# Antibody recognition of a lumazine synthase

The target is 6,7-dimethyl-8-ribityllumazine synthase from Methanosarcina barkeri.

Target sequence: MTISLGFVVAEFNRDLTYQMELLGREHAEFLGATVKETILVPGVFDMPLAIKKLCQRDDIDAVVTIGSVIEGDTDHDQVVMQHAARKIMDLSLEFNKPVTLGIPGPGMTRMAAHERVDYAKRAVEAAVKLVRRL

Starting antibody Fv, with heavy (HC) and light (LC) chains each numbered sequentially: VH: QVQLVQSGAEVKKPGSSVKVSCKASGYTFTNYLISWVRQAPGQGLEWMGRINPIVGSTNYAQKFQGRVTITADKSTSTAYMELSSLRSEDTAVYYCARGKHWRPTAFALAYWGQGTTVTVSS VL: QSVLTQPPSASGTPGQRVTISCSGSSSNIGSDDVNWYQQLPGTAPKLLIYDDDERARGVPDRFSGSKSGTSASLAISGLQSEDEADYYCAARDDSSNVLVFGGGIKLTVL

Folding the sequences together gives this model.
């Protein structure tokens, strides 16, 4: 079974999200999945349209989101994260495809964010598991 | 149980068009892509294209690009294949088929319609 | 003219093991899963094998699939007269996201 993934990666906090993207790609390769396309977006709030465009593709089985939401990045980081996470779940149901959340936060320190770069690997693993199990 | 029931046999003249229907039942229509496959007498299987009912997106084999149009009606759970500018070599049995899996990259076709014979003659 | 190459025919006797080959390229069999179909005369094709080596529902375990590089094989052990049929391999072409079939092989049981 060859599984094709799409990545949506936030540029905000790119020092973290670059590491997360590399870890995600490494884990996809380990699991035998292919990352078909990566879309960079400015921030987590900007992800829904990119996710939708990848979900509309008939050569992508699942979408993995990668971002990092650190305390103080916006005036309302908790509200932004809650709405982004809800919309991610809505898109998964709308397109009948896994869309997994590799976005630690909200409310974490920068040090905590560095400790959570492996969330990208977890999101990749979840996507692959869902494709295999559903 | 999954069923795909196709429209009846057709006799067509060269240069005309044919539109074959495929009524799906026994599953959630929008969860799976529908392919169209044809087979000329004594010949092998040819995949023509498919449609994603959620998006309405289509993908066609190069041989049929420009002549085939595949559509889906979510309200009736029905897919259609229209082939235009018919020639005698388009005489074939036309099948609709549903994927085994919901994945758009999994092309195994587990459920097949009964086939529709289209004869193109003058 | 088929994208995947199969010999046009094969034969065997009841009880024998026969192997049906299918040859492709790196963009199809080499990149994606192989499926196998059986077609009895006058009927729609029936999925036998998917994901290279997984049997479809109701398919006897004497049918098995395998893949190596850009080639795939369908093996039928304990050959029976009802196995006389046409057999097609198929695979996704990864670059164009289309399904491609082999030309089919007519299996005769003698």
């Amino acid at each position: 079974m060859t599984i094709s993934l799409g990545f949506v990666v936030a540029e905000f906090n790119r020092d973290l999200t670059y590491q997360m993207e590399l870890l995600g790609r490494e884990h996809a390769e380990f699991l035998g999945a292919t990352v078909k396309e990566t879309i960079l977006v400015p921030g987590v709030f900007d992800m829904p349209l990119a996710i939708k465009k990848l979900c509309q593709r008939d050569d992508i089985d699942a979408v993995v989101t990668i971002g990092s939401v650190i305390e103080g990045d916006t005036d309302h980081d908790q509200v932004v994260m809650q709405h982004a996470a809800r919309k991610i779940m809505d898109l998964s149901l709308e397109f009948n495809k896994p869309v997994t959340l590799g976005i630690p936060g909200p409310g974490m320190t920068r040090m905590a964010a560095h400790e959570r770069v492996d969330y990208a690997k977890r999101a990749v693993e979840a996507a692959v598991k869902l494709v295999r199990r559903l | 149980q999954v069923q795909l029931v196709q429209s009846g046999a057709e006799v067509k003249k060269p240069g005309s068009s044919v539109k074959v229907s495929c009524k799906a039942s026994g599953y959630t229509f929008t969860n799976y892509l529908i392919s169209w496959v044809r087979q000329a007498p004594g010949q092998g299987l040819e995949w023509m294209g498919r449609i994603n009912p959620i998006v309405g997106s289509t993908n066609y084999a190069q041989k049929f690009q420009g002549r085939v149009t595949i559509t889906a009606d979510k309200s009736t759970s029905t897919a259609y294949m229209e082939l235009s500018s018919l020639r005698s070599e388009d005489t074939a049995v036309y099948y609709c088929a549903r994927g085994k899996h919901w994945r758009p990259t999994a092309f195994a076709l587990a459920y097949w319609g009964q086939g529709t014979t289209v004869t193109v003659s003058s | 003219q088929s994208v995947l190459t199969q010999p046009p025919s094969a034969s065997g006797t009841p009880g024998q093991r026969v192997t049906i080959s299918c040859s492709g390229s790196s963009s199809n069999i080499g990149s994606d899963d192989v499926n196998w179909y059986q077609q009895l005369p006058g009927t729609a094709p029936k999925l036998l094998i998917y994901d290279d080596d997984e049997r479809a529902r109701g398919v006897p375990d004497r049918f098995s699939g395998s893949k190596s590089g850009t080639s795939a094989s369908l093996a039928i052990s304990g050959l029976q007269s009802e196995d006389e049929a046409d057999y097609y391999c198929a695979a996704r072409d990864d670059s164009s996201n289309v399904l491609v079939f082999g030309g089919g092989i007519k299996l005769t049981v003698l």

All structures and binding outcomes described here are computed predictions, and none comes from an assay.

1. The binder with HC R103->H is predicted to underperform the starting design, which is the initial reference, by a wide margin. In the reference, this CDR-H3 arginine lies against target M1, D61 and V131, forms a salt bridge with target D61 and hydrogen-bonds to the backbone of target T2. Histidine is shorter and mostly uncharged, so it probably cannot serve all these partners. The variant has no reliably defined binding mode, and arginine stays.

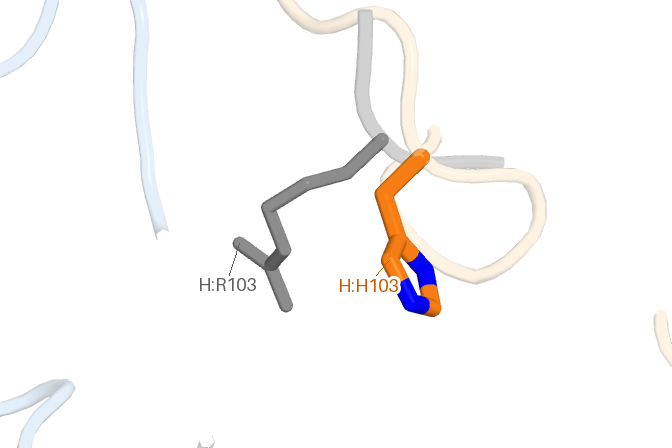
HC R103->H, with the old binder laid onto the new pose, the old side chain gray and the new one orange; target residues, blue in other close-ups, are too distant to be drawn. Only one of the repeated predictions is pictured each time, with dashes for its possible hydrogen bonds; the discussion ignores those that don't recur across predictions.

2. The predicted effect of HC L33->F, HC I54->L and LC L99->G on binding is favorable. In CDR-H1, HC F33 rests against target D58, which the leucine only grazed. In CDR-H2, HC L54 keeps the contact with target F95, while LC position 99 has no persistent contact in either form. Elsewhere, HC P104 reaches target D61 and LC D33 gains a hydrogen bond to target T2, although HC N52 and HC V55 lose some packing. The larger ring may fill space beside target D58, but its contribution is not isolated. This design becomes the reference.

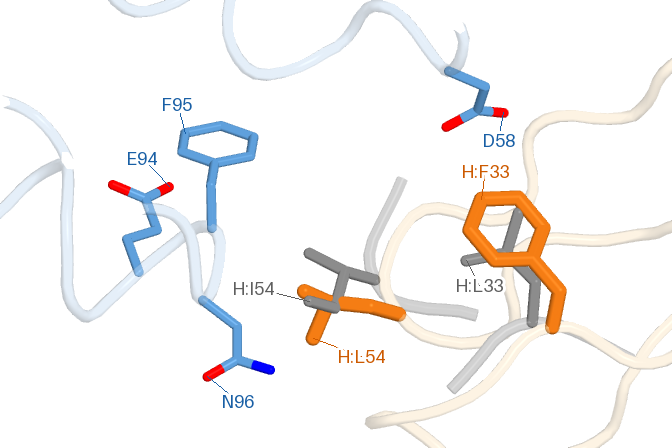
HC I54->L and HC L33->F, with target D58, E94, F95 and N96.

3. Once HC R50->L, HC S57->H and HC R103->Q are in the sequence, affinity is expected to be far lower. In the reference, HC R50 and HC S57 of CDR-H2 hydrogen-bond to target D58, the arginine through that residue's backbone, while HC R103 pairs with target D61. Removing two positive charges beside this acidic loop is a plausible cause, but the complex is too uncertain for new contacts to be assigned. None of the substitutions is kept.

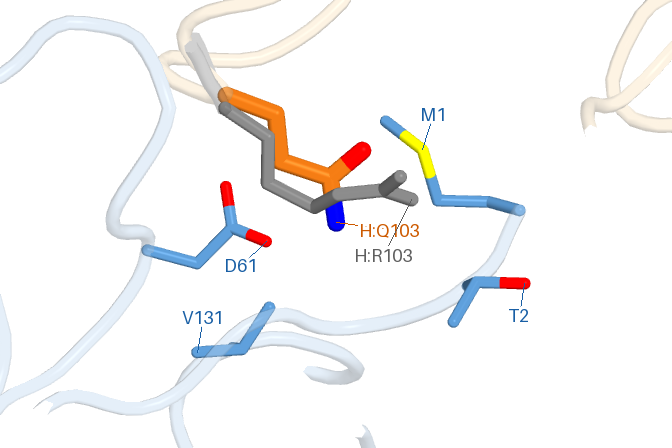
HC R103->Q, with target M1, T2, D61 and V131.

4. The variant with HC L54->Y, HC S57->Y and HC H101->Y looks, in prediction, like neither a better nor a worse binder than the reference. HC Y54 contacts target F95 and N96 and hydrogen-bonds to the backbone of target L93. HC Y57 lies against target Q56 and F95, and HC Y101 meets target M1. However, both HC positions 52 and 57 lose their hydrogen bonds to target D58. The added aromatic surface may merely offset the lost polar contacts, and the reference stands.

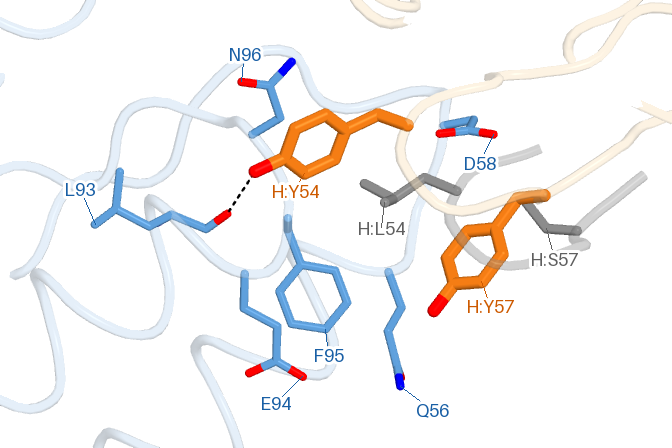
HC L54->Y and HC S57->Y, with target Q56, D58 and L93 through N96.

5. The binder with HC L54->R, HC K100->R and HC W102->F is predicted to match the reference. HC R54 still touches target F95 and adds a hydrogen bond to the backbone of target E94, while HC position 100 remains without a steady partner. In CDR-H3, HC F102 contacts target N96 and L134, giving up the tryptophan's packing against target P98 and V131 and its bond to the target L134 backbone. The HC R103 salt bridge and a bond from LC D33 to target T2 also disappear. The contacts do not readily explain why these losses are tolerated. The design is not carried forward.

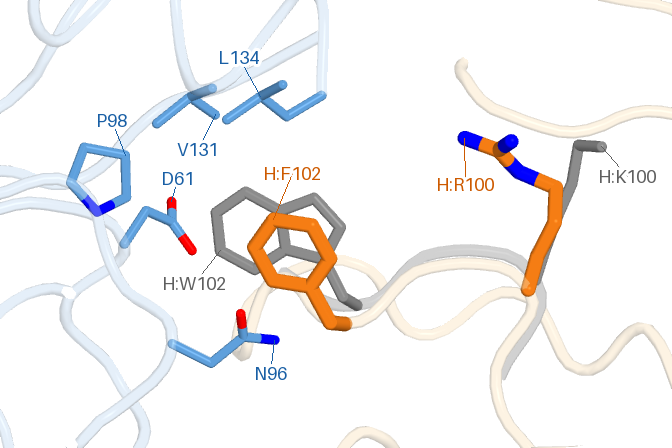
HC W102->F and HC K100->R, with target D61, N96, P98, V131 and L134.

6. The computed effect of HC S57->N, HC W102->F and LC D33->Y on binding is detrimental. HC N57 bonds to the backbone of target Q56 in place of target D58, and HC F102 sits as in design 5. In CDR-L1, LC Y33 keeps a hydrogen bond to target T2 but loses the aspartate's hold on that residue's backbone and on target M1. HC R103 also releases both residues and loses its salt bridge. A loosened grip on the target's N-terminus is a reasonable inference, and the reference is retained.

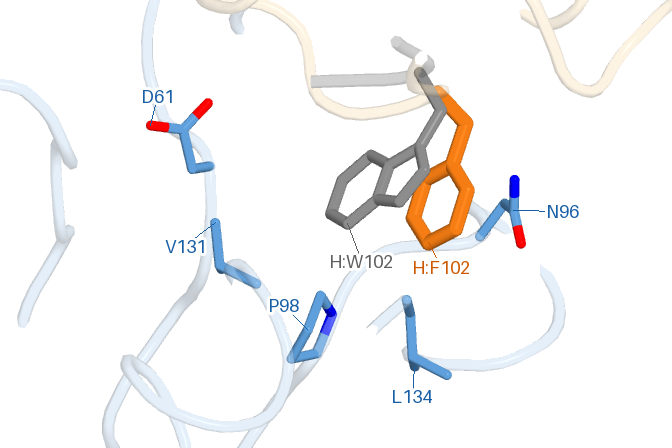
HC W102->F, with target D61, N96, P98, V131 and L134.

7. With HC N52->Y in the sequence, predicted affinity is lower. The CDR-H2 asparagine hydrogen-bonds to target D58, whereas tyrosine only brushes target D58, F95 and N96. A compact polar side chain appears to suit this site better than a ring that finds little surface to rest on. Asparagine is kept.

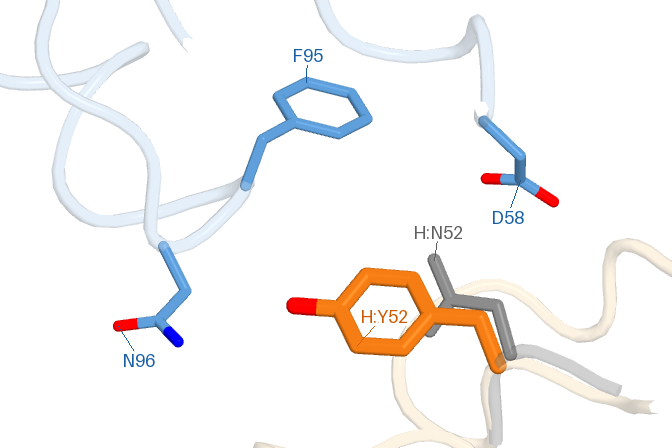
HC N52->Y, with target D58, F95 and N96.

8. The variant with LC S31->A, LC D32->S and LC D93->E looks like a slightly better binder than the reference, as modelled. LC positions 31 and 32 in CDR-L1 only graze target T2, before and after, and LC position 93 in CDR-L3 makes no lasting contact. The substitutions remove a negative charge at the edge of the interface, but the contacts do not explain the small gain. All three pass into the new reference.

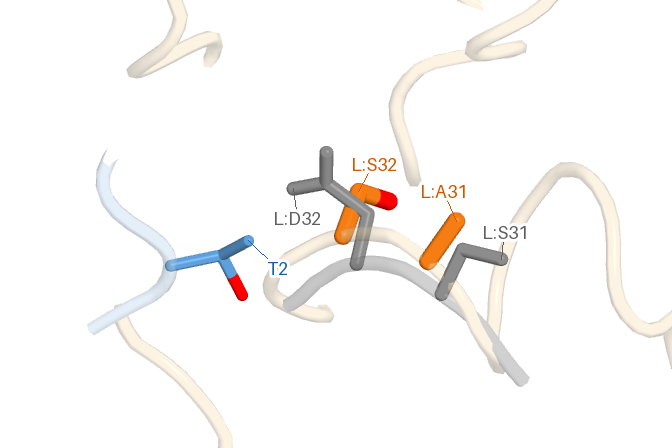
LC S31->A and LC D32->S, with target T2.

9. The binder with LC A56->P matches the reference in predicted affinity. Neither side chain at this CDR-L2 position engages the target steadily. Elsewhere, HC N31 gains a hydrogen bond to target N96, while HC H101 loses one to the target L134 backbone and HC P104 leaves target K97. These shifts have no evident net effect, and alanine stays.

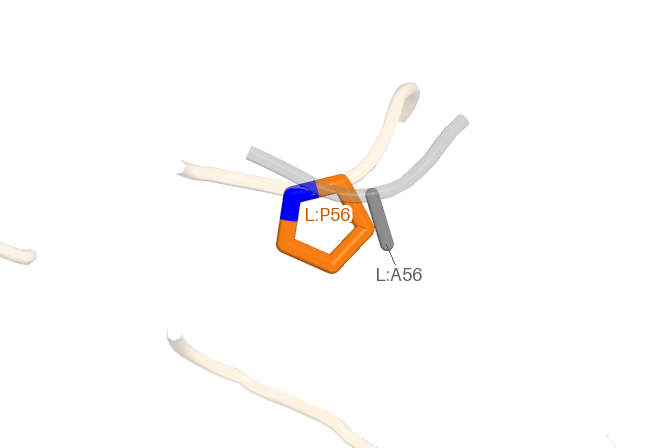
LC A56->P, with no target residue near enough to be drawn.

10. The predicted effect of HC R103->L, LC A31->R and LC D94->I on binding is strongly detrimental. HC L103 still lies against target M1, D61 and V131, but cannot make the arginine's hydrogen bond to the target T2 backbone, and HC T105 loses its own bond there. In CDR-L3, LC I94 forfeits the salt bridge with target K36, while LC R31 remains peripheral. Nonpolar contact seems a poor replacement for these polar interactions, although the cost cannot be divided among the substitutions. The reference is unchanged.

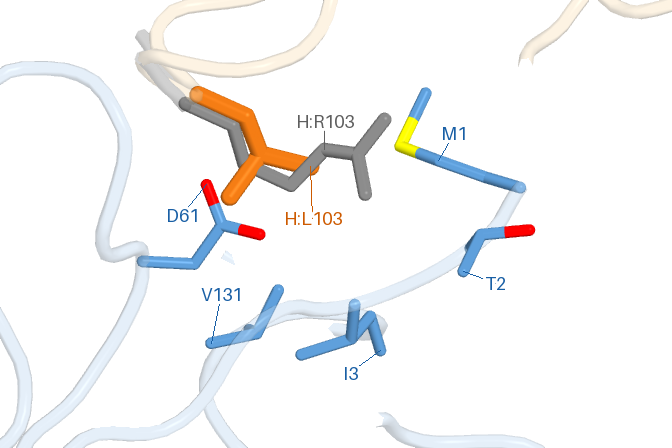
HC R103->L, with target M1, T2, I3, D61 and V131.

11. Once HC S57->H is in the sequence, affinity is expected to stay about the same. Histidine exchanges the serine's hydrogen bond to target D58 for packing against target Q56 and a bond to its backbone. HC N31 gains a bond to target N96, while CDR-H3 loses contacts with target K97 and L134. This tolerance suggests that the arginine replacements were the main problem in design 3. Serine is retained.

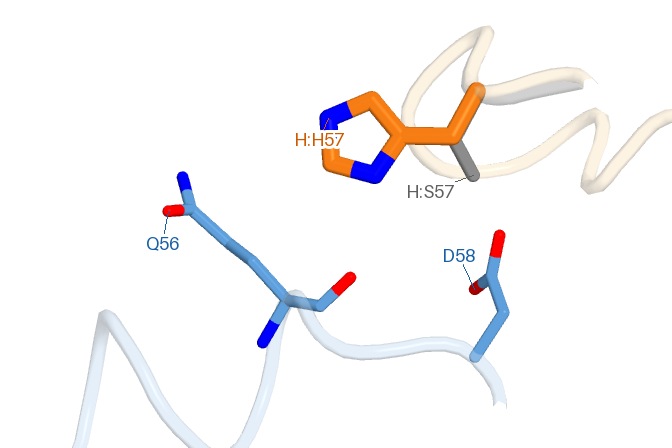
HC S57->H, with target Q56 and D58.

12. The variant with HC L54->T, HC R103->Y and LC D33->Q is modelled as a worse binder than the reference. The small HC T54 loses target F95 and only skims target E94. HC Y103 preserves the arginine's packing but not its bond to the target T2 backbone, and LC Q33 touches target M1 without bonding to target T2. HC H101 and HC T105 also lose bonds to the target backbone. Both the lost hydrophobic contact and the thinner hydrogen-bond network may contribute, and the design is set aside.

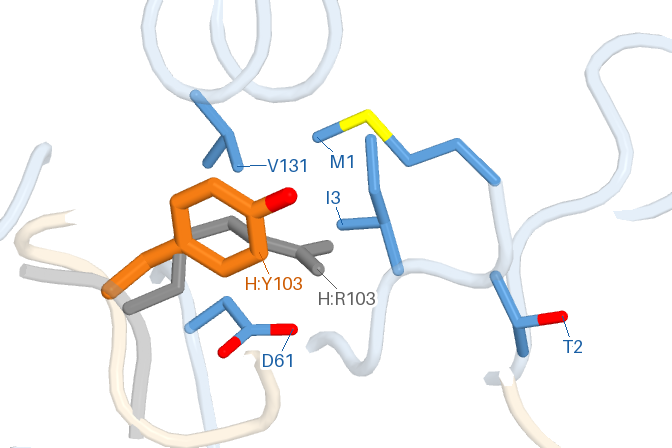
HC R103->Y, with target M1, T2, I3, D61 and V131.

13. The binder with HC V55->I is predicted to outbind the reference. Valine at this CDR-H2 position contacts target F95, whereas isoleucine spans target F95 and Q56, both helical residues. The extra methylene probably improves the fit while preserving the branched, nonpolar character of the side chain. Because the substitution is made alone, the gain can be assigned to it, and this design becomes the reference.

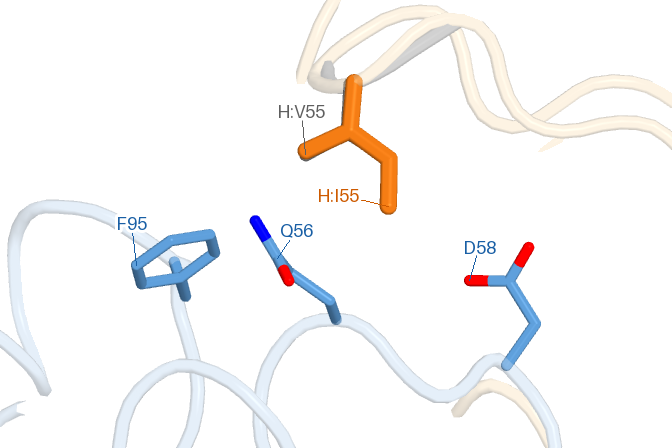
HC V55->I, with target Q56, D58 and F95.

14. The computed effect of LC D33->R on binding is severely detrimental. The aspartate sits against target M1 and T2 and hydrogen-bonds to both the backbone and the side chain of the latter. Arginine reverses the charge and replaces a short hydrogen-bond acceptor with a long donor, which is likely a poor match for the target's N-terminus. No dependable arrangement of the complex emerges, and aspartate stays.

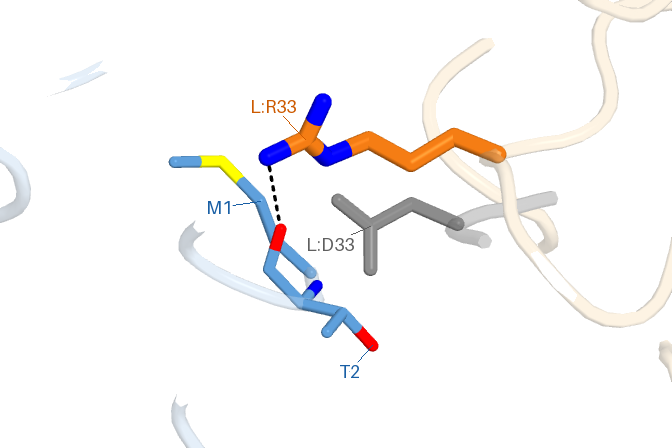
LC D33->R, with target M1 and T2.

15. With HC N52->R, HC W102->S and HC R103->E in the sequence, predicted affinity is far lower. The design removes the asparagine that bonds to target D58 and the indole that covers target P98, V131 and L134. It also puts a negative charge where the reference pairs with target D61. Any of these could be damaging, and the binder's placement is too uncertain to distinguish among them. None is carried forward.

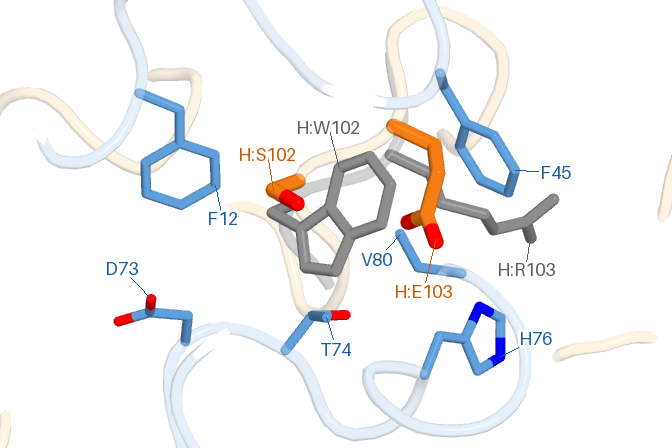
HC R103->E and HC W102->S, with the old binder laid onto the new pose and target F12, F45, D73, T74, H76 and V80 drawn.

16. The LC D33->Q variant looks, by computation, like a worse binder than the reference. Glutamine retains contact with target M1 and T2 and a hydrogen bond to the threonine, but loses the bond to its backbone. Tyrosine loses the same bond in design 6, which suggests that the short carboxylate offers a geometry or charge these neutral residues lack. The reference stands.

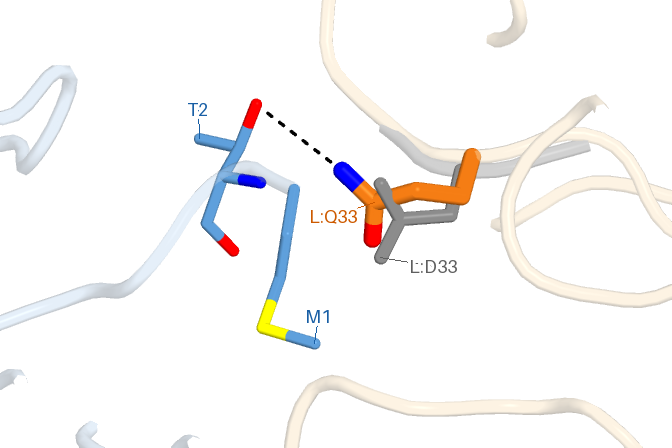
LC D33->Q, with target M1 and T2.

17. The binder with HC H101->G, HC A106->S and LC A56->P is expected to match the reference. HC H101 only grazes target V131 and L134, and glycine makes no persistent contact. The other two positions lack steady partners in either form. HC W102 loses its hydrogen bond to the target L134 backbone, which hints, as design 5 does, that this bond is dispensable. The substitutions are not kept.

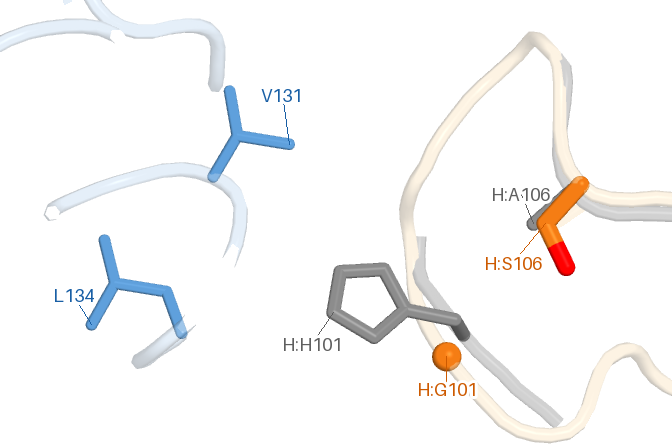
HC H101->G and HC A106->S, with target V131 and L134.

18. The predicted effect of HC R103->L, HC P104->I and LC S32->Y on binding is strongly detrimental. In the reference, HC P104 rests against target D58, D61 and K97, next to the arginine that links target T2 and D61, while LC S32 is marginal. Losing both the arginine's polar group and the proline's conformational restraint may disorganize CDR-H3, but there is no trustworthy structure in which to check this. The reference is retained.

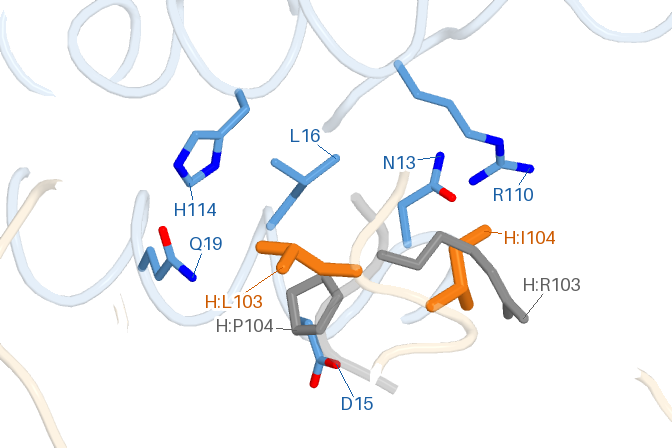
HC R103->L and HC P104->I, with the old binder laid onto the new pose and target N13, D15, L16, Q19, R110 and H114 drawn.

19. Once LC D94->E is in the sequence, computed affinity is essentially unchanged. Glutamate preserves the salt bridge with target K36, although HC W102, LC D33 and LC N97 each lose some packing. Charge appears to matter more than side-chain length here, and aspartate stays.

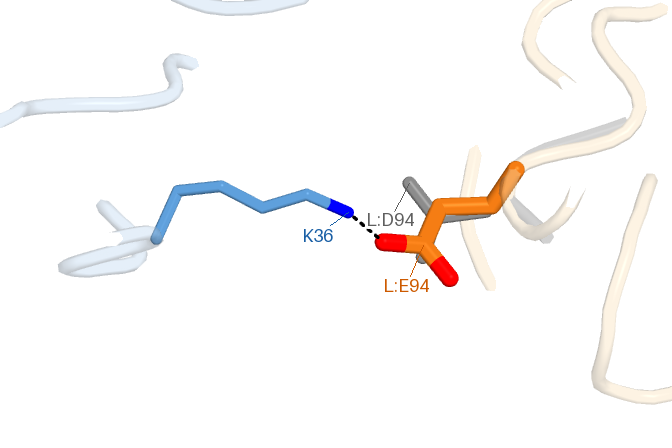
LC D94->E, with target K36.

The best design overall is design 13, which has a confidently modelled interface and is predicted to bind far better than the start. It carries HC L33->F, HC I54->L and HC V55->I, together with LC S31->A, LC D32->S, LC D93->E and LC L99->G.

Final sequence: VH: QVQLVQSGAEVKKPGSSVKVSCKASGYTFTNYFISWVRQAPGQGLEWMGRINPLIGSTNYAQKFQGRVTITADKSTSTAYMELSSLRSEDTAVYYCARGKHWRPTAFALAYWGQGTTVTVSS VL: QSVLTQPPSASGTPGQRVTISCSGSSSNIGASDVNWYQQLPGTAPKLLIYDDDERARGVPDRFSGSKSGTSASLAISGLQSEDEADYYCAAREDSSNVGVFGGGIKLTVL

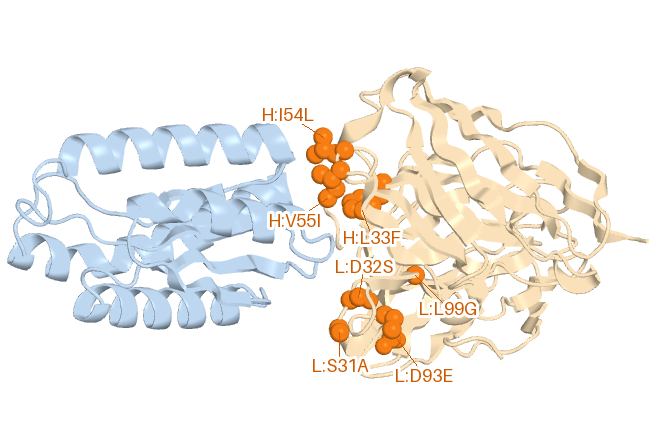
The whole final complex, with the target pale blue, the binder pale orange and the side chains that differ from the start as orange spheres.

The predictions favor a binder that holds the target's N-terminus and its acidic loop, D58 to D61, through closely matched polar groups. Arginine at HC 103 joins these two sites, and aspartate at LC 33 secures target T2. Target D58 is best met by a small hydrogen-bonding residue at HC 52, as asparagine provides. HC F33, HC R50, HC P104, HC T105 and LC N97 also line the loop, although none is tested alone. Either acidic residue at LC 94 serves target K36.

Around this polar center, the predictions favor snug hydrophobic packing, most clearly isoleucine at HC 55 against target Q56 and F95. They also support a side chain at HC 54 large enough to reach target F95, and an aromatic ring at HC 102 beside target L134. HC 57, HC 101 and LC 56 tolerate the changes in the neutral designs without evident benefit. The changes to avoid are replacing HC R103, even with a residue that keeps its packing, neutralizing or reversing the charge of LC D33, and putting a bulky side chain at HC 52.